Designing a nanobody against a Sulfurospirillum multivorans regulatory protein

The target is a regulatory protein from Sulfurospirillum multivorans, or possibly one domain of it. Its site spans several strands and a loop, mixing hydrophobic and charged side chains. All structures and binding effects here are inferred by computation rather than observed.

Target sequence: MVIMRTSKVHLIRVIDSSHIRYYKIEISLTLFGEIIVERIYGNTAYRKCTGKITHFLDSIDEAHAHFKRIYGEKIKKGYRAKDTQWI

Starting nanobody: QVQLVESGGGLVQAGGSLRLSCAASGYTSSIFTMGWFRQAPGKEREGVAAMYLDVGRTLYADSVKGRFTISRDKGKNTVYLQMDSLKPEDTATYYCAAEVYSRDGERYAHWGQGTQVTVSS

Backbone model:
């Protein structure tokens, strides 16, 4: 059985006791079969996210490369993994 | 909570045209994608056309490119499928479909009840 995996990570950055930022990065398929990388970010104090960015990719390999690049950029900015699920 | 209502199906002669409509109601600000699938008796359901609402990106099955056009009303959550140069092999039940974000941030599919399109030779 082939296990289809999607990469998903939930990053947090503590600025101070009342300013905690989150950044979620996920690879997924759309209902119509397109491969996307989503970036959802905001402040933990609010229910709604600050923003959302969707990237459409031609292959799963390109999606993983995109994911890794974004992940590395956020780690350099001081984000740290809260939960990580490799699929 | 999103509800999808299709309309516009019917019987048409080969070479003719039909226009399907799908109106979305409810919490429509969370809709990511709207589009159409079809299923003929004895066949698997297949994607026909889709629109990614925020960016306006469209997608078509190869079998309908150049004949079918997906569009939307600006400011409304209604999408249309203009079907031109219809062929008997386009005969199917057509389902409006949407991808909708839930409050947990996951995307879920919503489906209409379907509308019949029959193309006679």
């Amino acid at each position: 059985m082939v296990i289809m995996r999607t990469s998903k990570v939930h990053l947090i950055r503590v600025i101070d006791s009342s300013h905690i930022r989150y950044y979620k990065i996920e690879i997924s398929l759309t209902l119509f079969g397109e491969i996307i990388v989503e970036r959802i970010y905001g402040n933990t104090a609010y229910r709604k996210c600050t923003g959302k960015i969707t990237h459409f990719l031609d292959s799963i390999d390109e999606a993983h490369a995109h994911f890794k690049r974004i992940y590395g950029e956020k780690i350099k900015k001081g984000y740290r993994a809260k939960d990580t699920q490799w699929i | 909570q999103v509800q999808l209502v299709e309309s516009g199906g019917g019987l048409v002669q080969a070479g003719g045209s039909l226009r399907l409509s799908c109106a979305a109601s409810g919490y429509t600000s969370s809709i990511f994608t709207m589009g159409w699938f079809r299923q003929a008796p004895g066949k698997e359901r297949e994607g026909v056309a889709a629109m990614y609402l925020d960016v306006g990106r469209t997608l078509y099955a190869d079998s309908v490119k150049g004949r079918f056009t997906i569009s939307r009303d600006k400011g409304k959550n209604t999408v249309y499928l203009q079907m031109d140069s219809l062929k008997p092999e386009d005969t199917a039940t057509y389902y409006c479909a949407a991808e909708v974000y839930s409050r947990d941030g996951e995307r879920y599919a919503h489906w209409g009840q379907g509308t019949q399109v029959t193309v006679s030779s």

Numbering runs sequentially along each chain, without an antibody scheme. Every replacement is in the binder, and each variant is made from and compared with the template, the best design so far.

1. Binder Tyr52, in CDR2, hydrogen-bonds to target Thr30 and Glu34 and rests against both and Phe56. Arg107, in CDR3, hydrogen-bonds to target Ser28 and forms a salt bridge with Glu38. Is Tyr52Val/Arg107Tyr a predicted upgrade? No, it is a large downgrade, with no reliable pose. Losing a ring and a positive charge together could undermine two anchors.

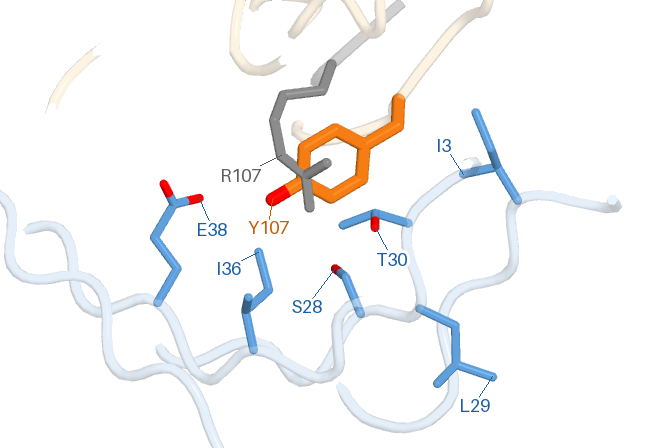
Arg107Tyr near target Ser28 and Glu38, with the old side chain gray, the new one orange and target residues blue. In every panel, a dashed line is a polar contact in that particular model; the text goes by what most predictions agree on, which may be fewer bonds.

2. Binder Tyr101, in CDR3, hydrogen-bonds to target Glu38 and lies against it and Lys52. Is Tyr101Gln predicted to bind more tightly? No, much more weakly. Glutamine only grazes target Glu38 and Ile40, while binder Phe32 loses target Thr54 and binder Tyr52 loses its bond to target Glu34. A flexible amide probably cannot supply the ring's broad support.

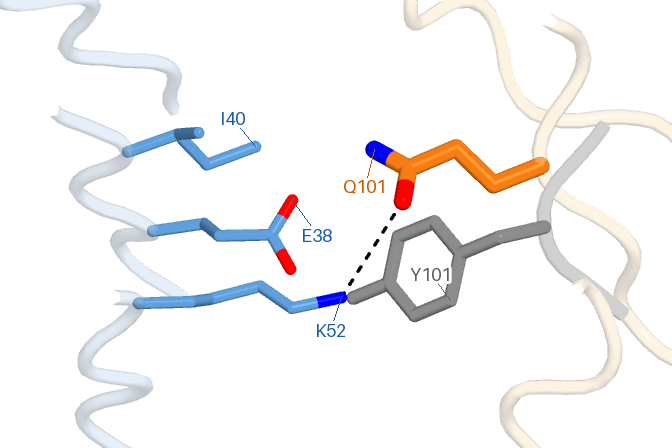
Tyr101Gln beside target Glu38, Ile40 and Lys52.

3. Binder Leu59, in CDR2, touches target Phe32 and Glu34, the acid that binder Tyr52 bonds to. How does Tyr52Glu/Leu59His affect predicted affinity? It falls sharply, and no convincing pose emerges. The new glutamate may repel target Glu34, though histidine could also suit the hydrophobic contact poorly.

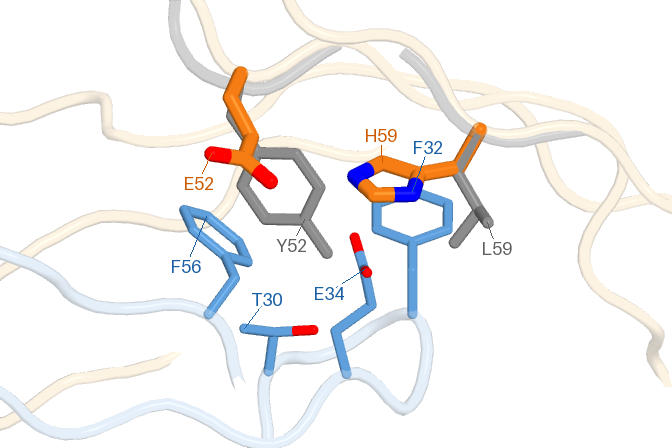
Tyr52Glu/Leu59His on the template's pose, near target Thr30, Phe32, Glu34 and Phe56.

4. Binder Glu99, in CDR3, nestles against target Thr30 and Leu31 and hydrogen-bonds to the Leu31 backbone. Binder Tyr52 also holds target Thr30. Is Tyr52Met/Glu99Tyr an upgrade in the model? No, it is a steep downgrade, without a dependable pose. Methionine lacks the hydroxyl, and tyrosine may be too bulky to reproduce the backbone bond.

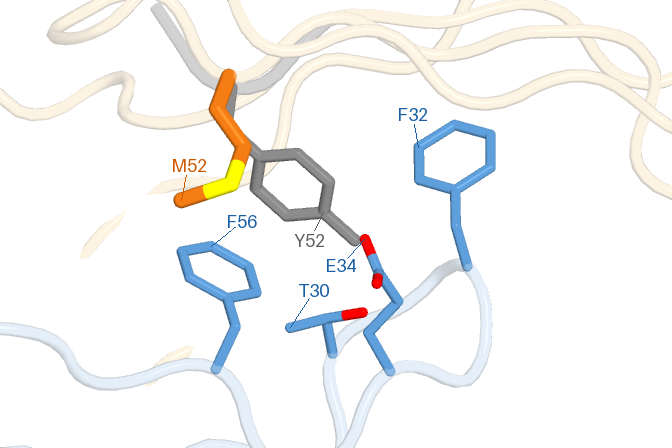
Tyr52Met on the template's pose, near target Thr30, Glu34 and Phe56.

5. Binder Glu106, in CDR3, forms a salt bridge with target Lys8 but sits near the like-charged Glu26. Should Tyr52Trp/Glu106Leu, which also enlarges the ring against target Thr30, Glu34 and Phe56, bind more tightly? No, predicted binding is far weaker and the placement uncertain. Any relief of repulsion seems outweighed by the lost salt bridge, the altered ring, or both.

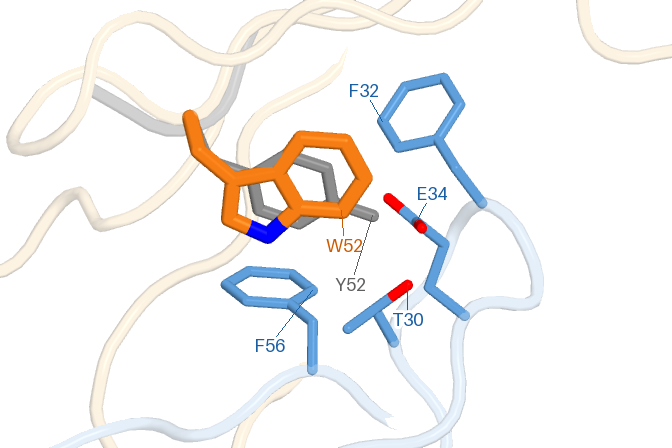
Tyr52Trp on the template's pose, near target Thr30, Glu34 and Phe56.

6. Binder Arg57, in CDR2, pairs with target Glu34 and leans on Phe56, while binder Arg107 pairs with target Glu38. What does Arg57Asn/Arg107Thr do to computed affinity? It drops greatly, leaving no trustworthy pose. Short, neutral side chains presumably leave both acids without their charged partners.

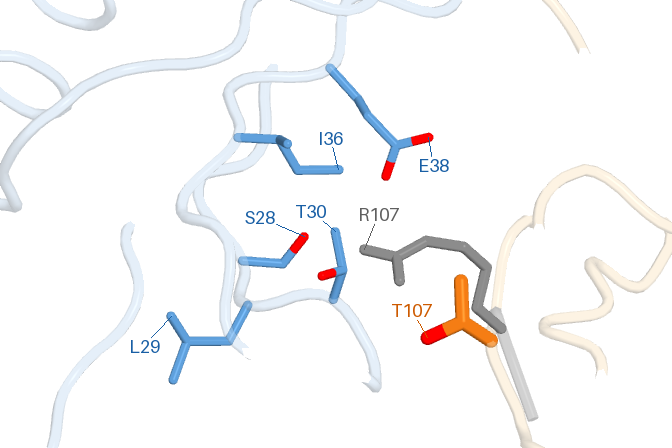
Arg107Thr on the template's pose, near target Ser28, Ile36 and Glu38.

7. Is Arg57Asn/Arg107Val, which replaces the same partners of target Glu34 and Glu38, a predicted upgrade? No, it is another large downgrade with an unresolved pose. Valine is about threonine's size but nonpolar, and the shared result suggests that neither makes up for the missing charges.

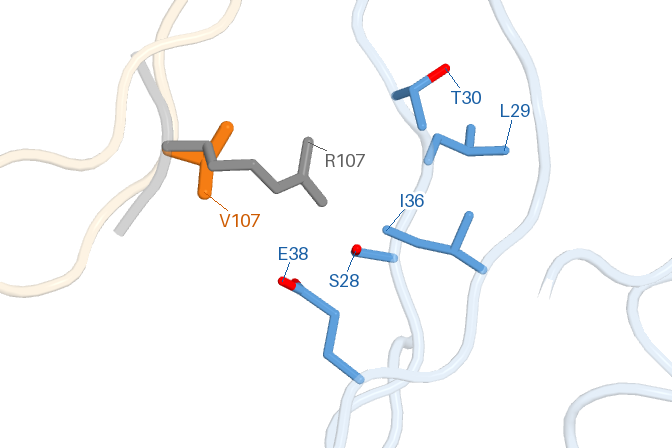
Arg107Val on the template's pose, near target Ser28, Ile36 and Glu38.

8. Binder Tyr52 bonds to target Thr30 and Glu34, and binder Arg107 to target Ser28 and Glu38. Is Tyr52Asn/Arg107Pro expected to bind more tightly? No, far less tightly, and the model cannot settle on a pose. Asparagine probably lacks tyrosine's reach, while proline removes the charge and constrains the loop.

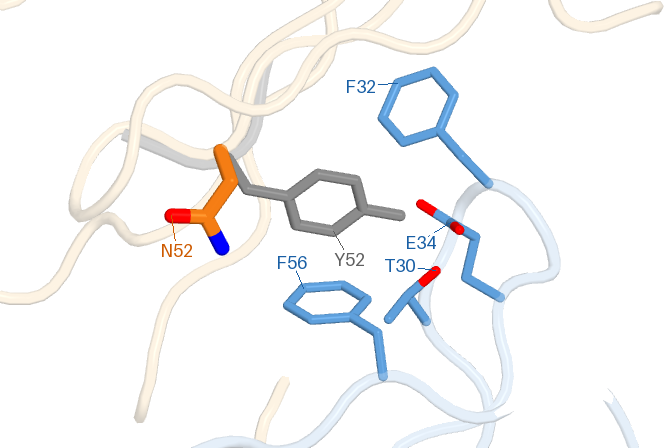
Tyr52Asn on the template's pose, near target Thr30, Glu34 and Phe56.

9. Binder Arg103, in CDR3, makes no consistent contact with the target. How does Arg103Pro affect predicted affinity? It increases, and this variant becomes the template. The backbone at Pro103 hydrogen-bonds to that of target Cys49, and binder Phe32 gains contact with target Thr30. Proline has no backbone NH, so its carbonyl must accept the bond, and its ring likely holds the loop in a suitable shape.

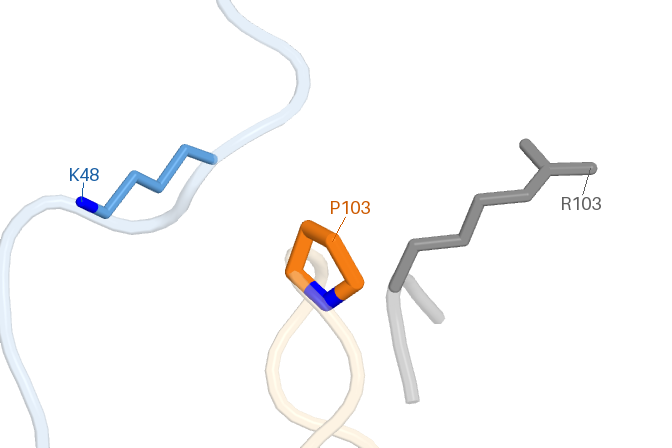
Arg103Pro near target Lys48, with the Arg103 binder laid onto the variant's pose.

10. Binder Phe32, in CDR1, now sits against target Thr30, Ile36 and Thr54. Is Phe32Gln a computed upgrade? No, it is a major downgrade. Glutamine hydrogen-bonds to target Thr54, and binder Arg107 gains a bond to the target Leu29 backbone, but the ring's packing is gone. This patch appears to value nonpolar coverage above extra hydrogen bonds.

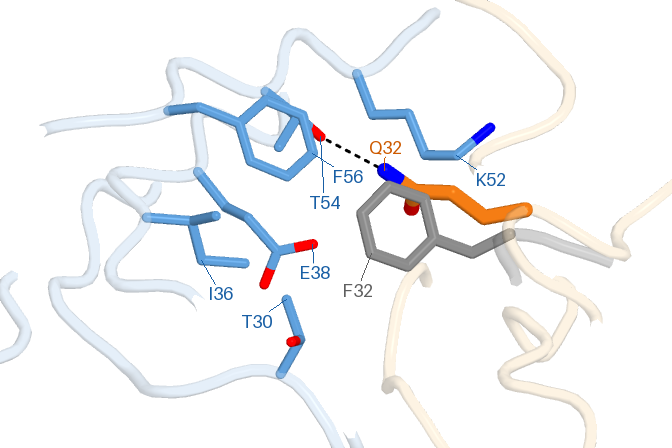
Phe32Gln among target Thr30, Ile36 and Thr54.

11. Binder Thr33, in CDR1, touches target Phe32, and binder Glu99 holds the backbone of neighboring target Leu31. Is Thr33Leu/Glu99Ile predicted to bind more tightly? No, much more weakly, with no credible pose. Although this target loop is hydrophobic, leucine may crowd it, and isoleucine's side chain cannot bond to its backbone.

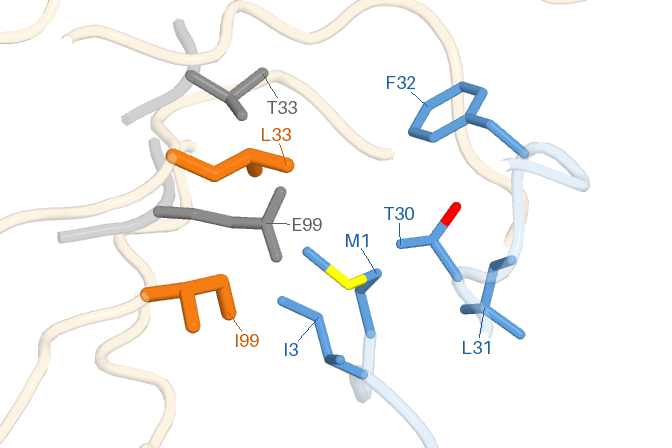
Thr33Leu/Glu99Ile near target Thr30, Leu31 and Phe32.

12. What happens to modelled affinity when Arg107Leu alone replaces the partner of target Ser28 and Glu38? It decreases steeply, and the pose becomes unreliable. This variant isolates the position, suggesting that arginine's long reach and charged, hydrogen-bonding tip matter in their own right.

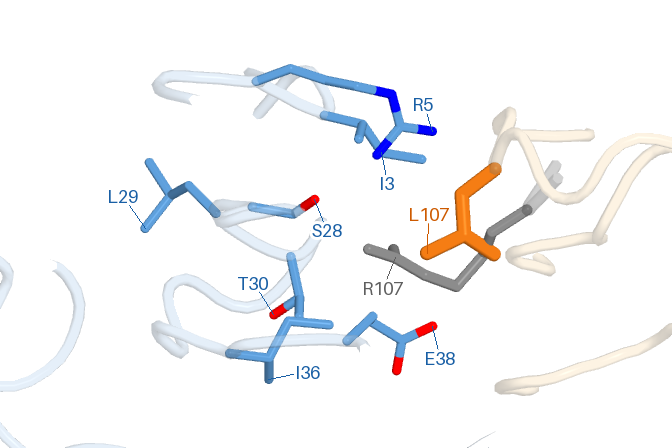
Arg107Leu near target Ser28, Ile36 and Glu38.

13. In this template, binder Leu59 rests on target Glu34, and Asp104, in CDR3, only brushes target Lys24, Ile40 and Arg47. Is Leu59Val/Asp104Ser a predicted upgrade? No, it is a large downgrade. Valine touches target Phe32 and Glu34, and Ser104 makes a backbone-to-backbone bond with target Arg47. However, binder Phe32 loses target Thr30 and Ile36, which may cost more than the new contacts return.

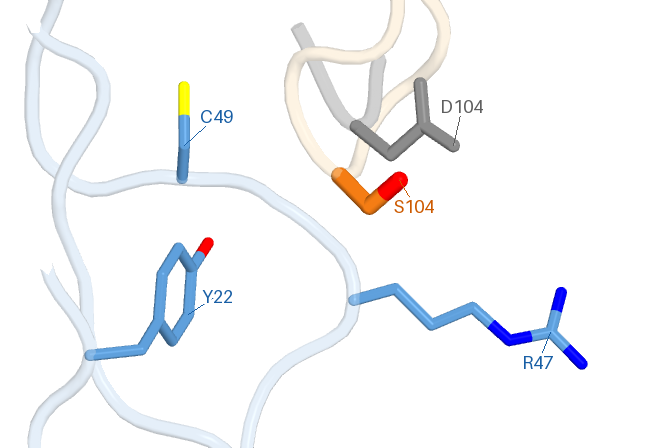
Asp104Ser near target Tyr22, Arg47 and Cys49.

14. Binder Phe32 covers target Thr30, Ile36 and Thr54, while binder Arg57 engages target Glu34 and Phe56. Is Phe32Trp/Arg57Met expected to bind more tightly? No, far more weakly. Tryptophan trades target Ile36 for Phe56, and methionine keeps that Phe56 contact without the salt bridge. Binder Arg107 gains a bond to the target Leu29 backbone, but binder Tyr52 loses its bond to target Glu34. Stripping that acid of two polar partners plausibly contributes.

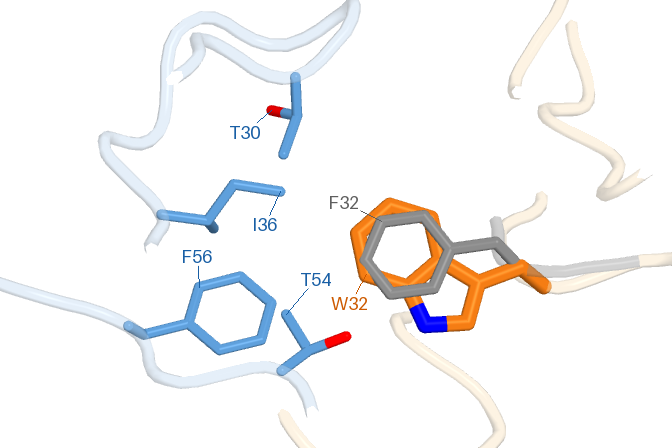
Phe32Trp among target Thr30, Ile36, Thr54 and Phe56.

15. Binder Ala98, in CDR3, just grazes target Leu31, and binder Arg107 links target Ser28 and Glu38. How does Ala98Trp/Arg107His affect predicted affinity? It decreases, though less severely than with the earlier replacements of Arg107. Tryptophan finds no lasting contact, and binder Tyr52 loses its bond to target Glu34. Histidine hydrogen-bonds to target Glu38, perhaps preserving part of arginine's role without the salt bridge or the Ser28 bond.

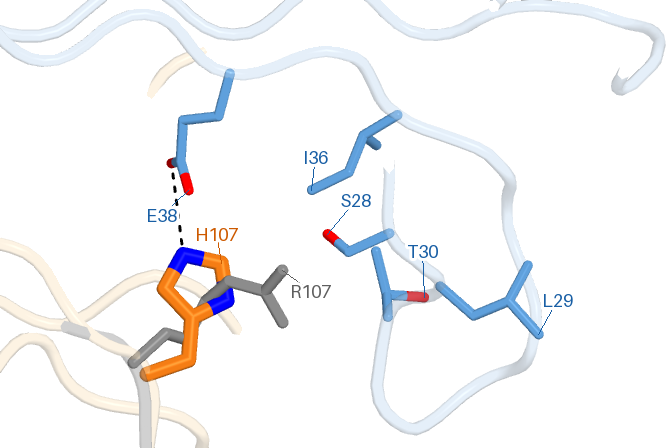
Arg107His near target Ser28 and Glu38.

16. Binder Tyr101 lies on target Glu38 and Lys52, and Ala109, in CDR3, on target Leu31. Is Tyr101Trp/Ala109Met an upgrade in the model? No, it is a severe downgrade, with no well-defined pose. Both side chains grow and the hydroxyl that bonded to target Glu38 disappears, so crowding or the lost bond could be responsible.

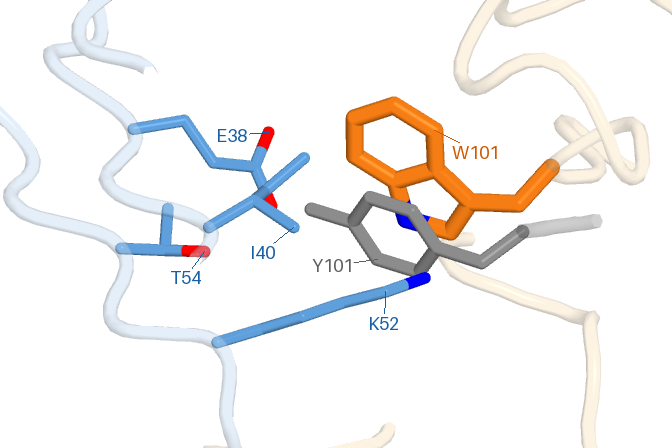
Tyr101Trp near target Glu38, Ile40 and Lys52.

17. Binder Arg107 holds target Ser28 and Glu38, while binder Ala109 meets target Leu31. Is Arg107Lys/Ala109Tyr predicted to bind more tightly? No, much more weakly. Tyrosine keeps the Leu31 contact, but lysine only skims the target from Ser28 to Glu38. Binder Leu59 gains target Phe32, and binder Phe32 loses target Thr30. Charge alone may not substitute for arginine's forked tip, although tyrosine's bulk could share the blame.

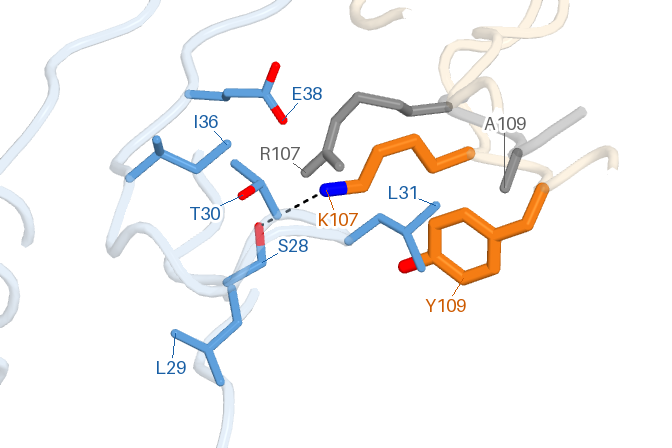
Arg107Lys/Ala109Tyr near target Ser28, Leu31 and Glu38.

18. Binder Thr33 touches target Phe32, and Ser102, in CDR3, has no stable target contact. What does Thr33Ser/Ser102Thr do to computed affinity? It increases, and both replacements enter the template. Ser33 still touches target Phe32, and Thr102 still has no steady partner. The contacts do not explain the gain, and neither replacement can be credited alone.

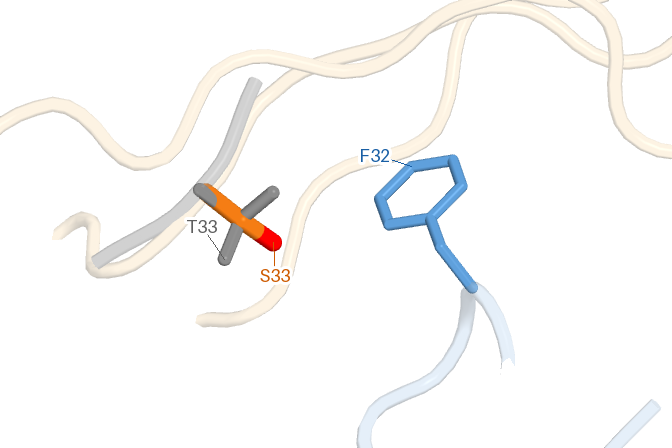
Thr33Ser beside target Phe32.

19. Binder Pro103 rests on target Lys48 and keeps its backbone bond with target Cys49. Is Pro103Gly a predicted upgrade? No, it is a downgrade. Glycine makes only glancing contact with target Arg47, Lys48 and Cys49. Since neither arginine nor glycine holds the backbone bond, proline's rigidity probably helps position it.

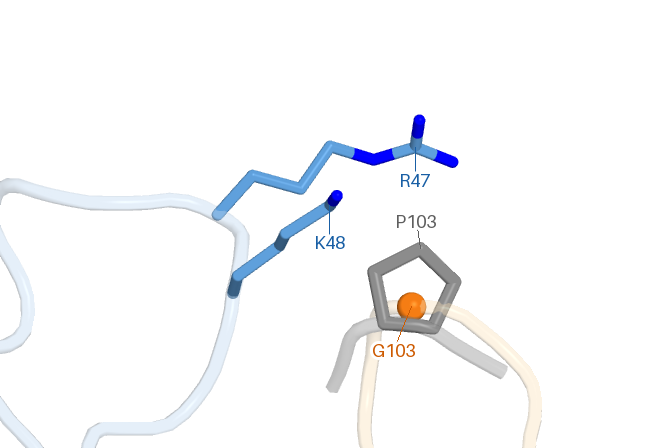
Pro103Gly near target Arg47 and Lys48.

The best design overall is variant 18, which carries Thr33Ser/Ser102Thr/Arg103Pro. It has a confidently modelled interface and is predicted to bind far better than the starting nanobody.

Final sequence: QVQLVESGGGLVQAGGSLRLSCAASGYTSSIFSMGWFRQAPGKEREGVAAMYLDVGRTLYADSVKGRFTISRDKGKNTVYLQMDSLKPEDTATYYCAAEVYTPDGERYAHWGQGTQVTVSS

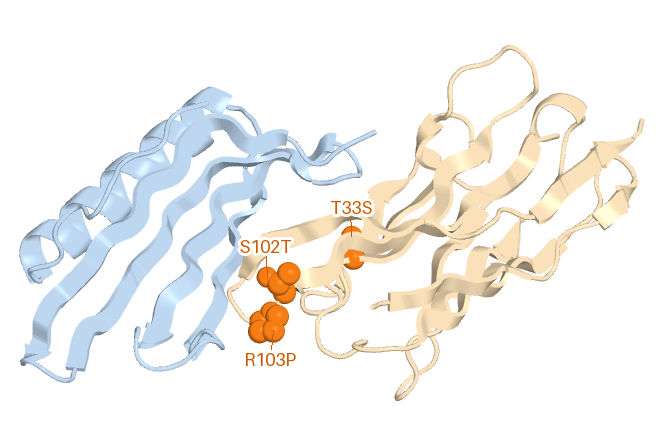
The final complex, with the target pale blue, the binder pale orange and the side chains of Thr33Ser/Ser102Thr/Arg103Pro as orange spheres.

What, then, does this target want? The predictions favor phenylalanine at binder position 32 over target Thr30, Ile36 and Thr54, tyrosine at 101 against target Glu38 and Lys52, and arginine at 107 linking target Ser28 and Glu38. They also favor proline at 103, against target Lys48 and Cys49. Single replacements support each of these choices.

Evidence from paired replacements is less direct, but favors keeping binder Tyr52 and Arg57 around target Glu34 and Phe56, binder Glu99 at the target Leu31 backbone, and binder Glu106 opposite target Lys8. The target's Leu31 and Phe32 are cradled by binder framework residues Phe37 and Trp111, together with Leu59 and the small Ser33, Ala50 and Ala109.

The predictions argue against removing the charged partners of the target's acids, swapping the contact rings for polar side chains, adding bulk around that hydrophobic loop, or gaining a hydrogen bond at the expense of packing. The computed gains come instead from stiffening CDR3 and making conservative replacements, with the main anchors left in place.